The binder covers a mostly helical patch on its target, a DUF982 domain-containing protein from Phyllobacteriaceae. Small side chains lie among arginines on this surface, and loops border it. The binder is an antibody Fv, made of heavy (HC) and light (LC) variable domains. All structures and outcomes here are model predictions, and none comes from an experiment.

Target sequence: MTAKAFSRPIFVKDEDQTIREIACITDALEFLTKWPENRRGPIHNTAVRACQAAREGRLTVDGARNAFAGFARSVRIREAGPVSVEPWMITPKRGRMPI

Starting design: VH: QVQLPESGPRLVKPSETLSLTCSVSGESISSSNTIWTWIRQHPGKGLEWIGNIYTSGSTNYSPSLKTRLTISIDTSKNQFYLRLNSATAADTAVYYCARSHYFDDDDPINIGGMDVWGQGTTVTVSS VL: DIVMTQSPLSLPVTPGEPASISCRSSQSLLNGNGLDQLDWYLQKPGQSPQLLIYLAKLRDSGVPDRFSGSGSGTYFTLKISRVEAEDVGVYYCMQSIQTPLTFGQGTKVEIK

Here is the predicted structure of the unmutated complex.
């Protein structure tokens, strides 16, 4: 099955402060591949591995989406979408730490 | 490149405090999204999680050790520490420090694996 | 506490042959983000543990592709497609979904 689209897109700030939409595995891998090599850490590498695994059917597409979102947050480029129709619908997940 | 040497006394007397240091090299201990962990291994046995500390100073402790356990961090020395009060022979083990990363998207945190370990230091609690 | 049960506890192997280790958890390791909080570690004789697989399925840097992880929820498998002599040691699974973090008992892999 070739459905590689995220359940919801992720919006990130590009190099020129431009908001970019990451809507699928391909978009995520293209973005991650362009990320500067000297700024690649374990979280960047995990996002790449998760997206590759999902492309190969070994991980869910939304699992890979979450790994990419975690990368974007860790490097502080994650943005809210241009207009969200769901901000009032945000249901915070439990803040469970693996403790 | 990142290394986590453990150090501290090899012999601790019963009732005294077991104190260990993990020195972080090749990386700042203040790196974002990082978890610093203590693990031990009793002679001939498997691995036991002791606890961890985030750069923020927030800690999680094994319930079986919690009343005797303190984990702390000193960012100026790039070190984190294990203190285990009232040591007994049951605390004899090899002690490891380890690093892992976490990531989140406004929601539950995800924990990566412990991808860097120290070489281990043996502590014997005996008269 | 989540109990992690490995099978087998001892695994004699012949180089060149496949090997498989299972890990069962007493509770689901699947988190709210759709990721299983399950790691695999190898402790070679006289060494510190080293990470092989994390999030059940992702191989750490430098880990050969003959190692693969699979499973979800409460049952997980580590496979070695062709065992090599350097693969001997004790293999541990570990869960990180809740405290205390807990390891399996270990599976000792050794050459026949």
């Amino acid at each position: 099955m070739t459905a590689k689209a995220f359940s919801r897109p992720i919006f990130v700030k590009d190099e020129d402060q431009t908001i970019r939409e990451i809507a699928c595995i391909t978009d995520a891998l293209e973005f991650l591949t362009k990320w500067p090599e000297n700024r690649r850490g374990p979280i960047h590498n995990t996002a790449v591995r998760a997206c590759q695994a999902a492309r190969e059917g070994r991980l869910t597409v939304d699992g890979a989406r979450n790994a990419f979102a975690g990368f974007a947050r860790s490097v502080r480029i994650r943005e809210a979408g241009p207009v969200s129709v769901e901000p009032w619908m945000i249901t915070p997940k439990r803040g469970r730490m693996p403790i | 490149q990142v290394q986590l040497p453990e150090s501290g006394p090899r012999l601790v007397k019963p009732s005294e405090t077991l104190s260990l240091t993990c020195s972080v090299s090749g990386e700042s201990i203040s790196s974002s999204n990082t978890i610093w962990t203590w693990i031990r291994q009793h002679p001939g046995k498997g691995l036991e999680w002791i606890g961890n500390i985030y750069t923020s100073g927030s800690t999680n402790y094994s319930p079986s050790l919690k009343t005797r356990l303190t984990i702390s961090i000193d960012t100026s020395k790039n070190q984190f520490y294990l203190r285990l009060n009232s040591a007994t022979a049951a605390d004899t083990a090899v002690y490891y420090c380890a690093r892992s990363h976490y990531f989140d998207d406004d929601d539950p945190i995800n924990i990566g694996g412990m991808d860097v370990w120290g070489q281990g230091t043996t502590v014997t609690v005996s008269s | 506490d989540i109990v992690m049960t490995q099978s087998p506890l001892s695994l004699p192997v012949t180089p060149g042959e496949p090997a498989s280790i299972s890990c069962r958890s007493s509770q689901s390791l699947l988190n709210g983000n759709g990721l299983d909080q399950l790691d695999w570690y190898l402790q070679k004789p006289g060494q510190s543990p080293q990470l092989l697989i994390y999030l059940a399925k992702l191989r750490d840097s430098g880990v050969p592709d003959r190692f693969s992880g699979s499973g979800s929820g409460t049952y997980f498998t580590l496979k070695i497609s062709r065992v090599e002599a350097e693969d001997v040691g004790v293999y541990y699974c570990m869960q990180s979904i809740q405290t205390p973090l807990t390891f399996g008992q270990g599976t000792k892999v050794e050459i026949k």

Numbering runs sequentially along each chain and follows no antibody scheme. Binder residues carry HC or LC, and unprefixed residues belong to the target. At the outset, CDR-H3 reaches P42, I43, T46 and the stretch from N66 to R78, while the light chain covers T46 to A50 and R58 to N66. Each mutant is compared with the working design, the best one so far.

## HC S56N

Does the HC S56N mutant lose predicted affinity for the target? Yes, a great deal. HC S56, in CDR-H2, has no lasting contact with the target, yet with the larger asparagine there the complex can no longer be modelled with confidence. The contacts do not explain this, and the serine stays.

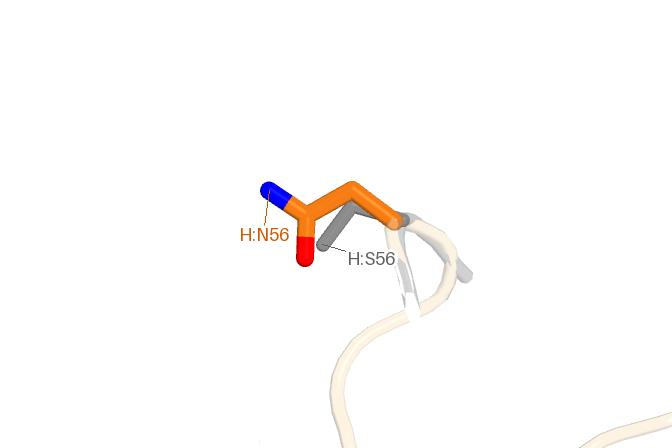
HC S56N, with no target residue near enough to draw; close-ups show the old side chain in gray, the new in orange and target residues in blue. Throughout, dashed lines are the polar contacts of just the one model drawn; the discussion ignores those that don't recur across predictions.

## HC F103P and D104G

Would HC F103P with HC D104G be expected to disrupt binding? Yes, severely. In CDR-H3, HC F103 rests against T46, A67 and G70, and HC D104 forms a salt bridge with R73. The mutant gives up both the ring and the charge, probably reshaping the loop too, and finds no reliable placement. Either mutation could be responsible, and neither is kept.

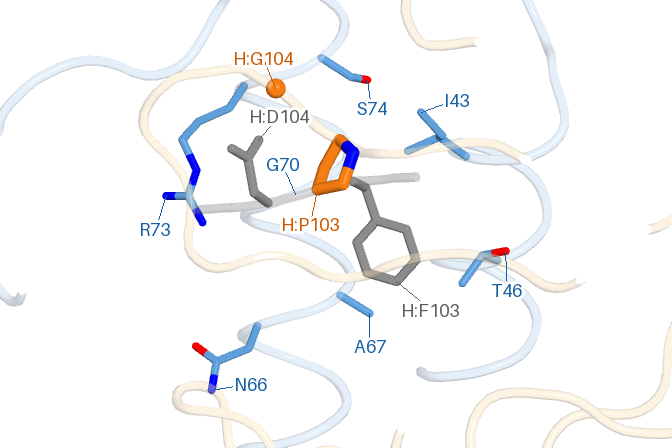
HC F103P and D104G, with target residues including T46, A67, G70 and R73.

## HC Y102L

Following HC Y102L, how does predicted binding compare with the working design? It is worse. Tyrosine and leucine alike only graze I43, but the binder shifts on the target. The salt bridge from HC D105 to R78 and the hydrogen bond from HC N110 to N66 disappear, while LC N33 gains a backbone hydrogen bond to N66. The tyrosine may help position CDR-H3, and it is retained.

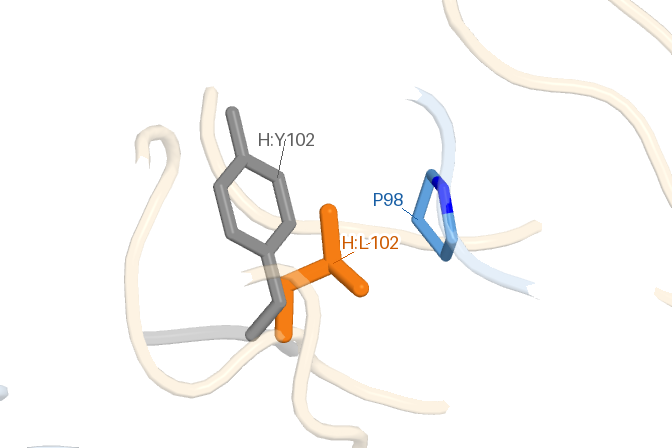
HC Y102L, with target residue P98.

## LC L35F and T99S

Is the mutant with LC L35F and LC T99S a predicted upgrade or downgrade? A steep downgrade. LC L35, in CDR-L1, nestles against L59 and G63, whereas LC T99, in CDR-L3, only brushes P98. The mutant has no dependable binding position. A phenylalanine may be too bulky for the leucine's place, but the serine's share is unknown, and both mutations are dropped.

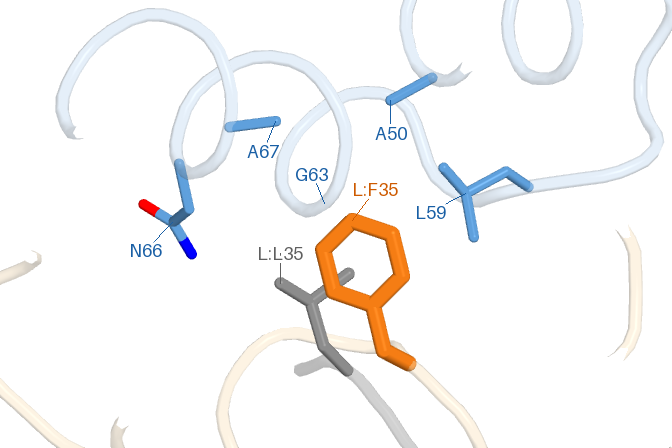
LC L35F, with target residues including L59, G63 and A67.

## HC Y102F and LC L58F

Up, down or flat: predicted binding after HC Y102F and LC L58F? Far down. HC Y102, which skims I43, loses its hydroxyl. LC L58, which sits against R49 and A50 from CDR-L2, becomes a rigid ring. The binder's placement turns uncertain. Crowding against the helix is plausible, though the two mutations cannot be judged separately, and the working design stands.

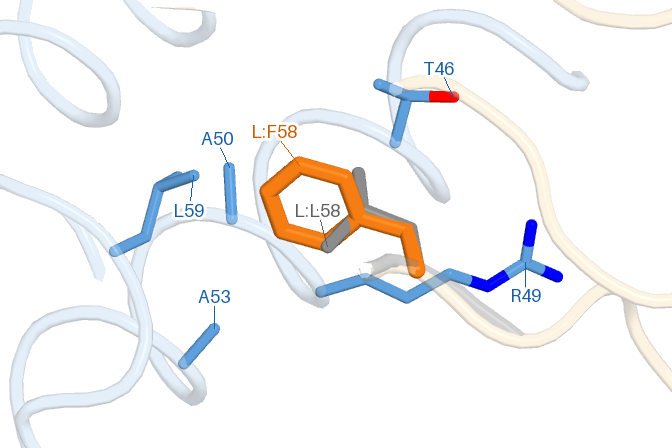
LC L58F, with the mutant laid onto the earlier design's pose beside target residues including R49, A50 and A53.

## HC F103R

Does HC F103R cost the binder predicted affinity? Yes, heavily. The phenylalanine covers a largely nonpolar spot formed by T46, A67 and G70, and with arginine no convincing complex emerges. A positive charge is probably hard to bury there, especially with R73 nearby. The mutation is discarded.

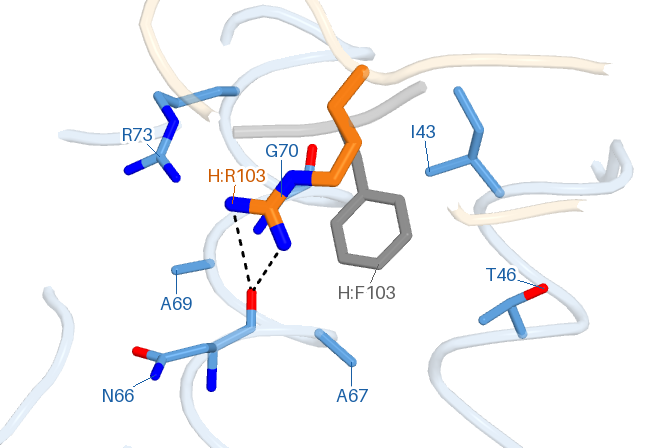
HC F103R, with target residues including T46, A67, G70 and R73.

## LC L55M

Would LC L55M disrupt modelled binding? Yes, badly. LC L55, in CDR-L2, makes only glancing contact with T46, yet the methionine mutant cannot be placed with confidence. So light a contact does not account for the loss. The branched leucine may support its neighbors, including LC Y54, which hydrogen-bonds to T46 and R49. The leucine stays.

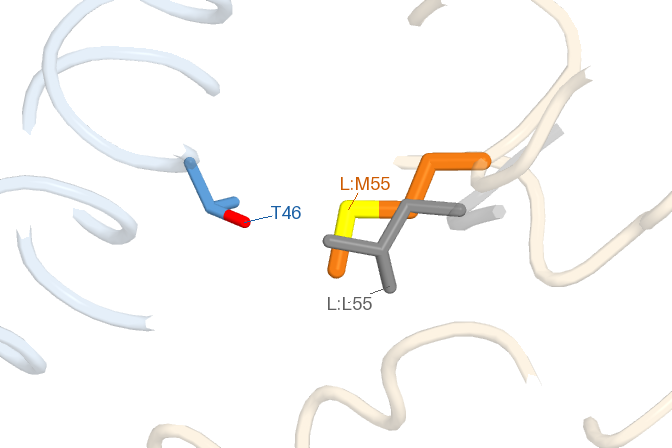
LC L55M, with target residue T46.

## HC P108G

After HC P108G, how does the binder compare with the working design? It is predicted to bind better. The proline in CDR-H3 leans on K93 and R94, whereas glycine makes no sustained contact. HC N110 loses its hydrogen bond to N66, and LC N33 trades its own for one made through the backbone.

These changes do not readily explain a gain. Proline restricts a backbone and glycine frees it, so the loop may now settle more comfortably. This mutant becomes the working design.

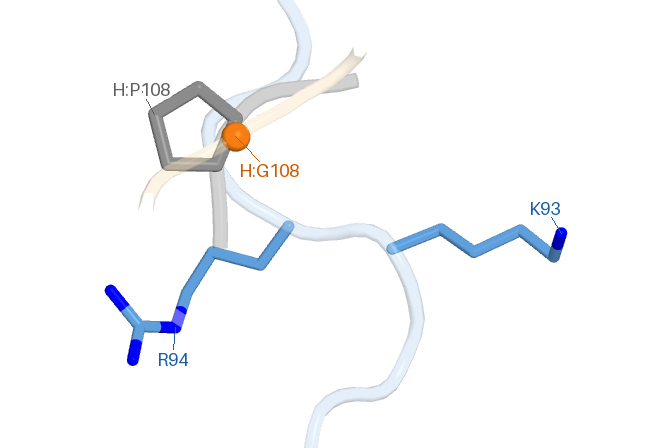
HC P108G, with target residues K93 and R94.

## HC S56N with HC G108 in place

Is HC S56N a predicted upgrade or downgrade on this new background? Neither; it is a sideways move. The binder shifts, but neither serine nor asparagine holds a contact with the target. Since the same mutation fares so poorly in the starting design, its effect seems to depend on the rest of the binder. It is not adopted.

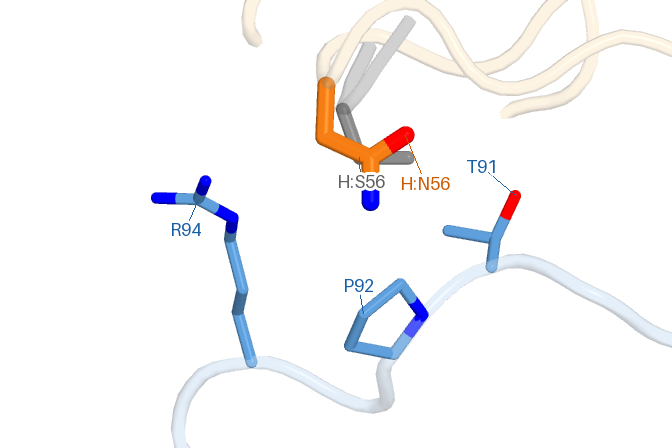
HC S56N, with the old binder laid onto the new pose beside target residues T91, P92 and R94.

## HC D106S

Up, down or flat: computed binding after HC D106S? Sharply down. In the working design, this CDR-H3 aspartate forms salt bridges with R8, R65, R73 and R78. Serine is short and neutral, and merely brushes R8, while HC Y54 picks up a contact with P98. The clustered arginines very likely need a negative charge among them, and the aspartate is kept.

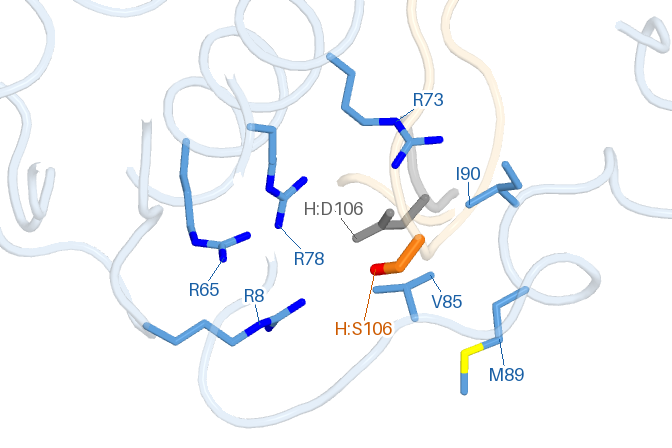
HC D106S, with target residues including R8, R65, R73 and R78.

## HC N60S and LC S61G

Does the mutant with HC N60S and LC S61G lose predicted affinity? Yes, it does. HC position 60, in CDR-H2, has no steady contact before or after. LC S61 hydrogen-bonds to R49, which glycine hardly reaches. LC R59 also loses its backbone hydrogen bond to R49 and comes close to the like-charged R58. A loosened grip by CDR-L2 is the likelier cause, though neither mutation is tested alone. Both are set aside.

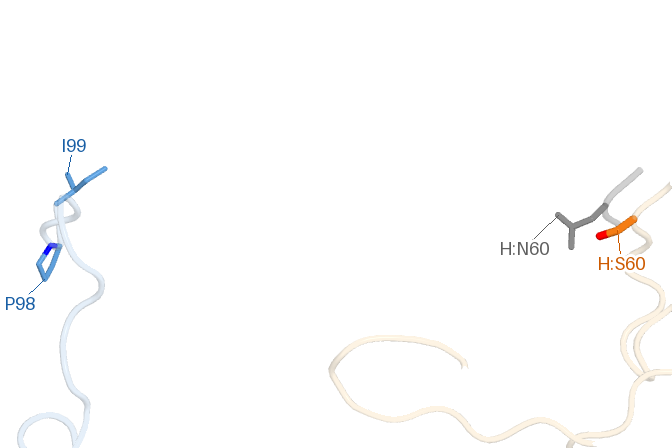
HC N60S, with target residues P98 and I99.

## HC D105T

Would HC D105T be expected to disrupt binding? No, predicted binding improves. In the working design, HC D105 no longer has its original salt bridge with R78 and only skims N66, A69, G70 and R73. Threonine packs against N66 as the binder shifts, while HC F103 loses its packing with A67. A side chain that settles on the helix seems more useful here than an unpaired aspartate. The mutation joins the working design.

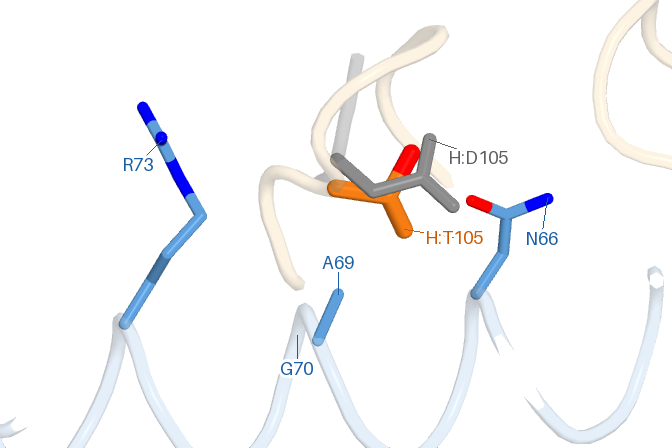
HC D105T, with target residues N66, A69, G70 and R73.

## LC L35N

Following LC L35N, how does modelled binding compare with the working design? It is much worse. Leucine fits against L59 and G63, but asparagine scarcely meets either, and HC F103 comes away from G70. The two side chains are similar in size, which suggests that this spot needs the leucine's nonpolar surface. The leucine remains.

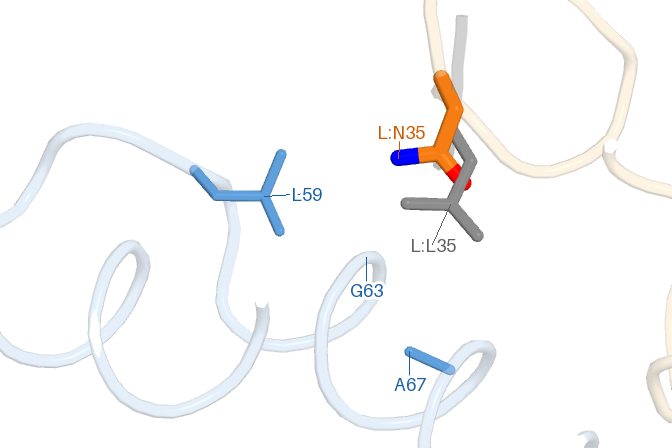
LC L35N, with target residues L59, G63 and A67.

## HC D107Y

Is HC D107Y an upgrade or a downgrade for predicted binding? Neither; the two designs are about level. This CDR-H3 residue exchanges a salt bridge with R8 for packing against N66. Around it, HC F103 trades T46 for A67, HC T105 moves from N66 to A69, and HC D106 loses its salt bridge with R65. Gains and losses appear to cancel, so the aspartate stays.

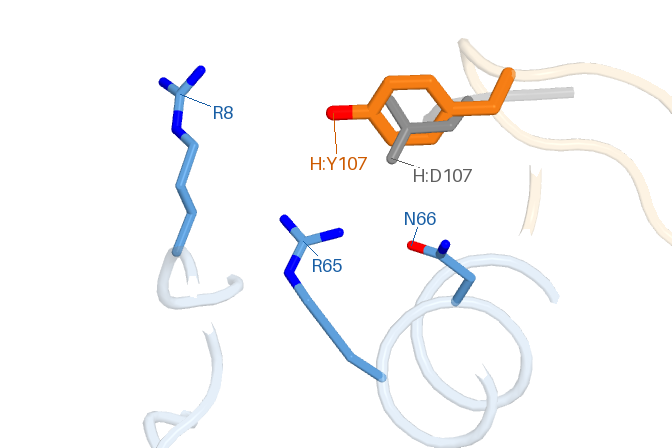
HC D107Y, with target residues R8, R65 and N66.

## HC F103L and G112L

Up, down or flat: predicted binding after HC F103L and HC G112L? Up. In the working design, HC F103 lies against I43, T46 and G70, and HC G112, further along CDR-H3, has no stable contact. In the mutant, HC L103 meets I43, A67 and G70, while HC L112 takes over T46. Two leucines may cover this surface better than one ring, though neither can be credited alone. Both enter the working design.

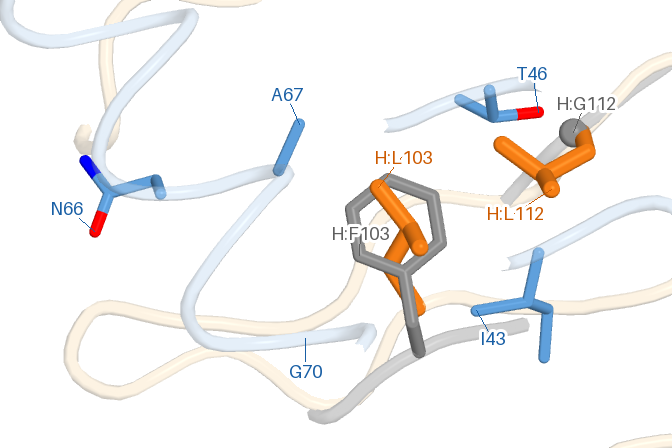
HC F103L and G112L, with target residues I43, T46, N66, A67 and G70.

## HC T105E

Does the HC T105E mutant lose predicted affinity? No, it is roughly preserved. Glutamate keeps the packing against N66 and extends it to A69 and G70. However, HC D104 loses its backbone hydrogen bond to R73, and HC D106 its salt bridge with R65. Since an acid is tolerated here, threonine's earlier advantage probably owes more to packing than to removing a charge. The threonine is retained.

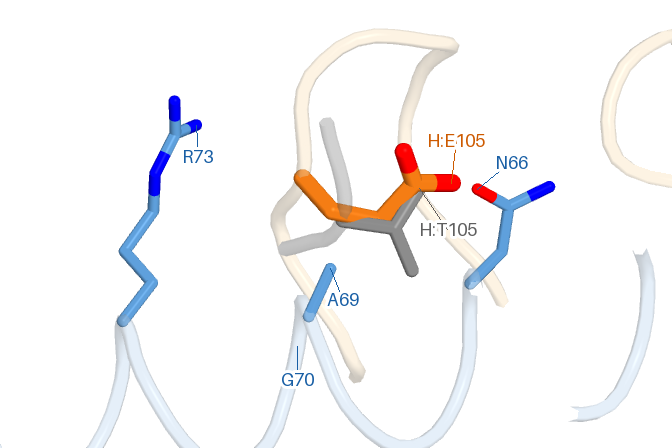
HC T105E, with the old binder laid onto the new pose beside target residues N66, A69, G70 and R73.

## What this target wants

The best design carries HC F103L, D105T, P108G and G112L, all in CDR-H3. It is predicted to bind far better than the starting design, and its interface is modelled with confidence.

Final design: VH: QVQLPESGPRLVKPSETLSLTCSVSGESISSSNTIWTWIRQHPGKGLEWIGNIYTSGSTNYSPSLKTRLTISIDTSKNQFYLRLNSATAADTAVYYCARSHYLDTDDGINILGMDVWGQGTTVTVSS VL: DIVMTQSPLSLPVTPGEPASISCRSSQSLLNGNGLDQLDWYLQKPGQSPQLLIYLAKLRDSGVPDRFSGSGSGTYFTLKISRVEAEDVGVYYCMQSIQTPLTFGQGTKVEIK

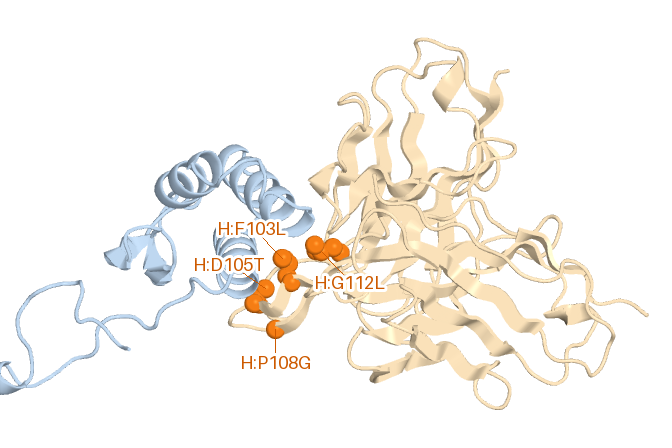
The whole final complex, with the target in pale blue, the binder in pale orange and side chains that differ from the start as orange spheres.

The predictions favor nonpolar side chains on the helices: HC L103 on I43, A67 and G70, HC L112 on T46, LC L35 on L59 and G63, and LC L58 on R49 and A50. HC N33 and HC H101 add packing at I43. HC position 105 suits a residue that packs against N66, and HC position 108 does better as glycine than as proline.

Around that core, the modelled interface pairs acids with arginines. HC D106 has the clearest support and ends up bridging R65 and R78. HC D104 pairs with R73, and HC D107 with R8, although tyrosine serves about as well there. R49 is held by a salt bridge from LC D60 and hydrogen bonds from LC Y54, LC S61 and the LC R59 backbone.

The predictions argue against arginine at HC 103, asparagine at LC 35 and removing the charge at HC 106. Aromatic rings at LC 35 and LC 58, and glycine at LC 61, are suspect but appear only alongside other mutations. HC Y102 and LC L55 are also best left alone, however lightly they touch the target.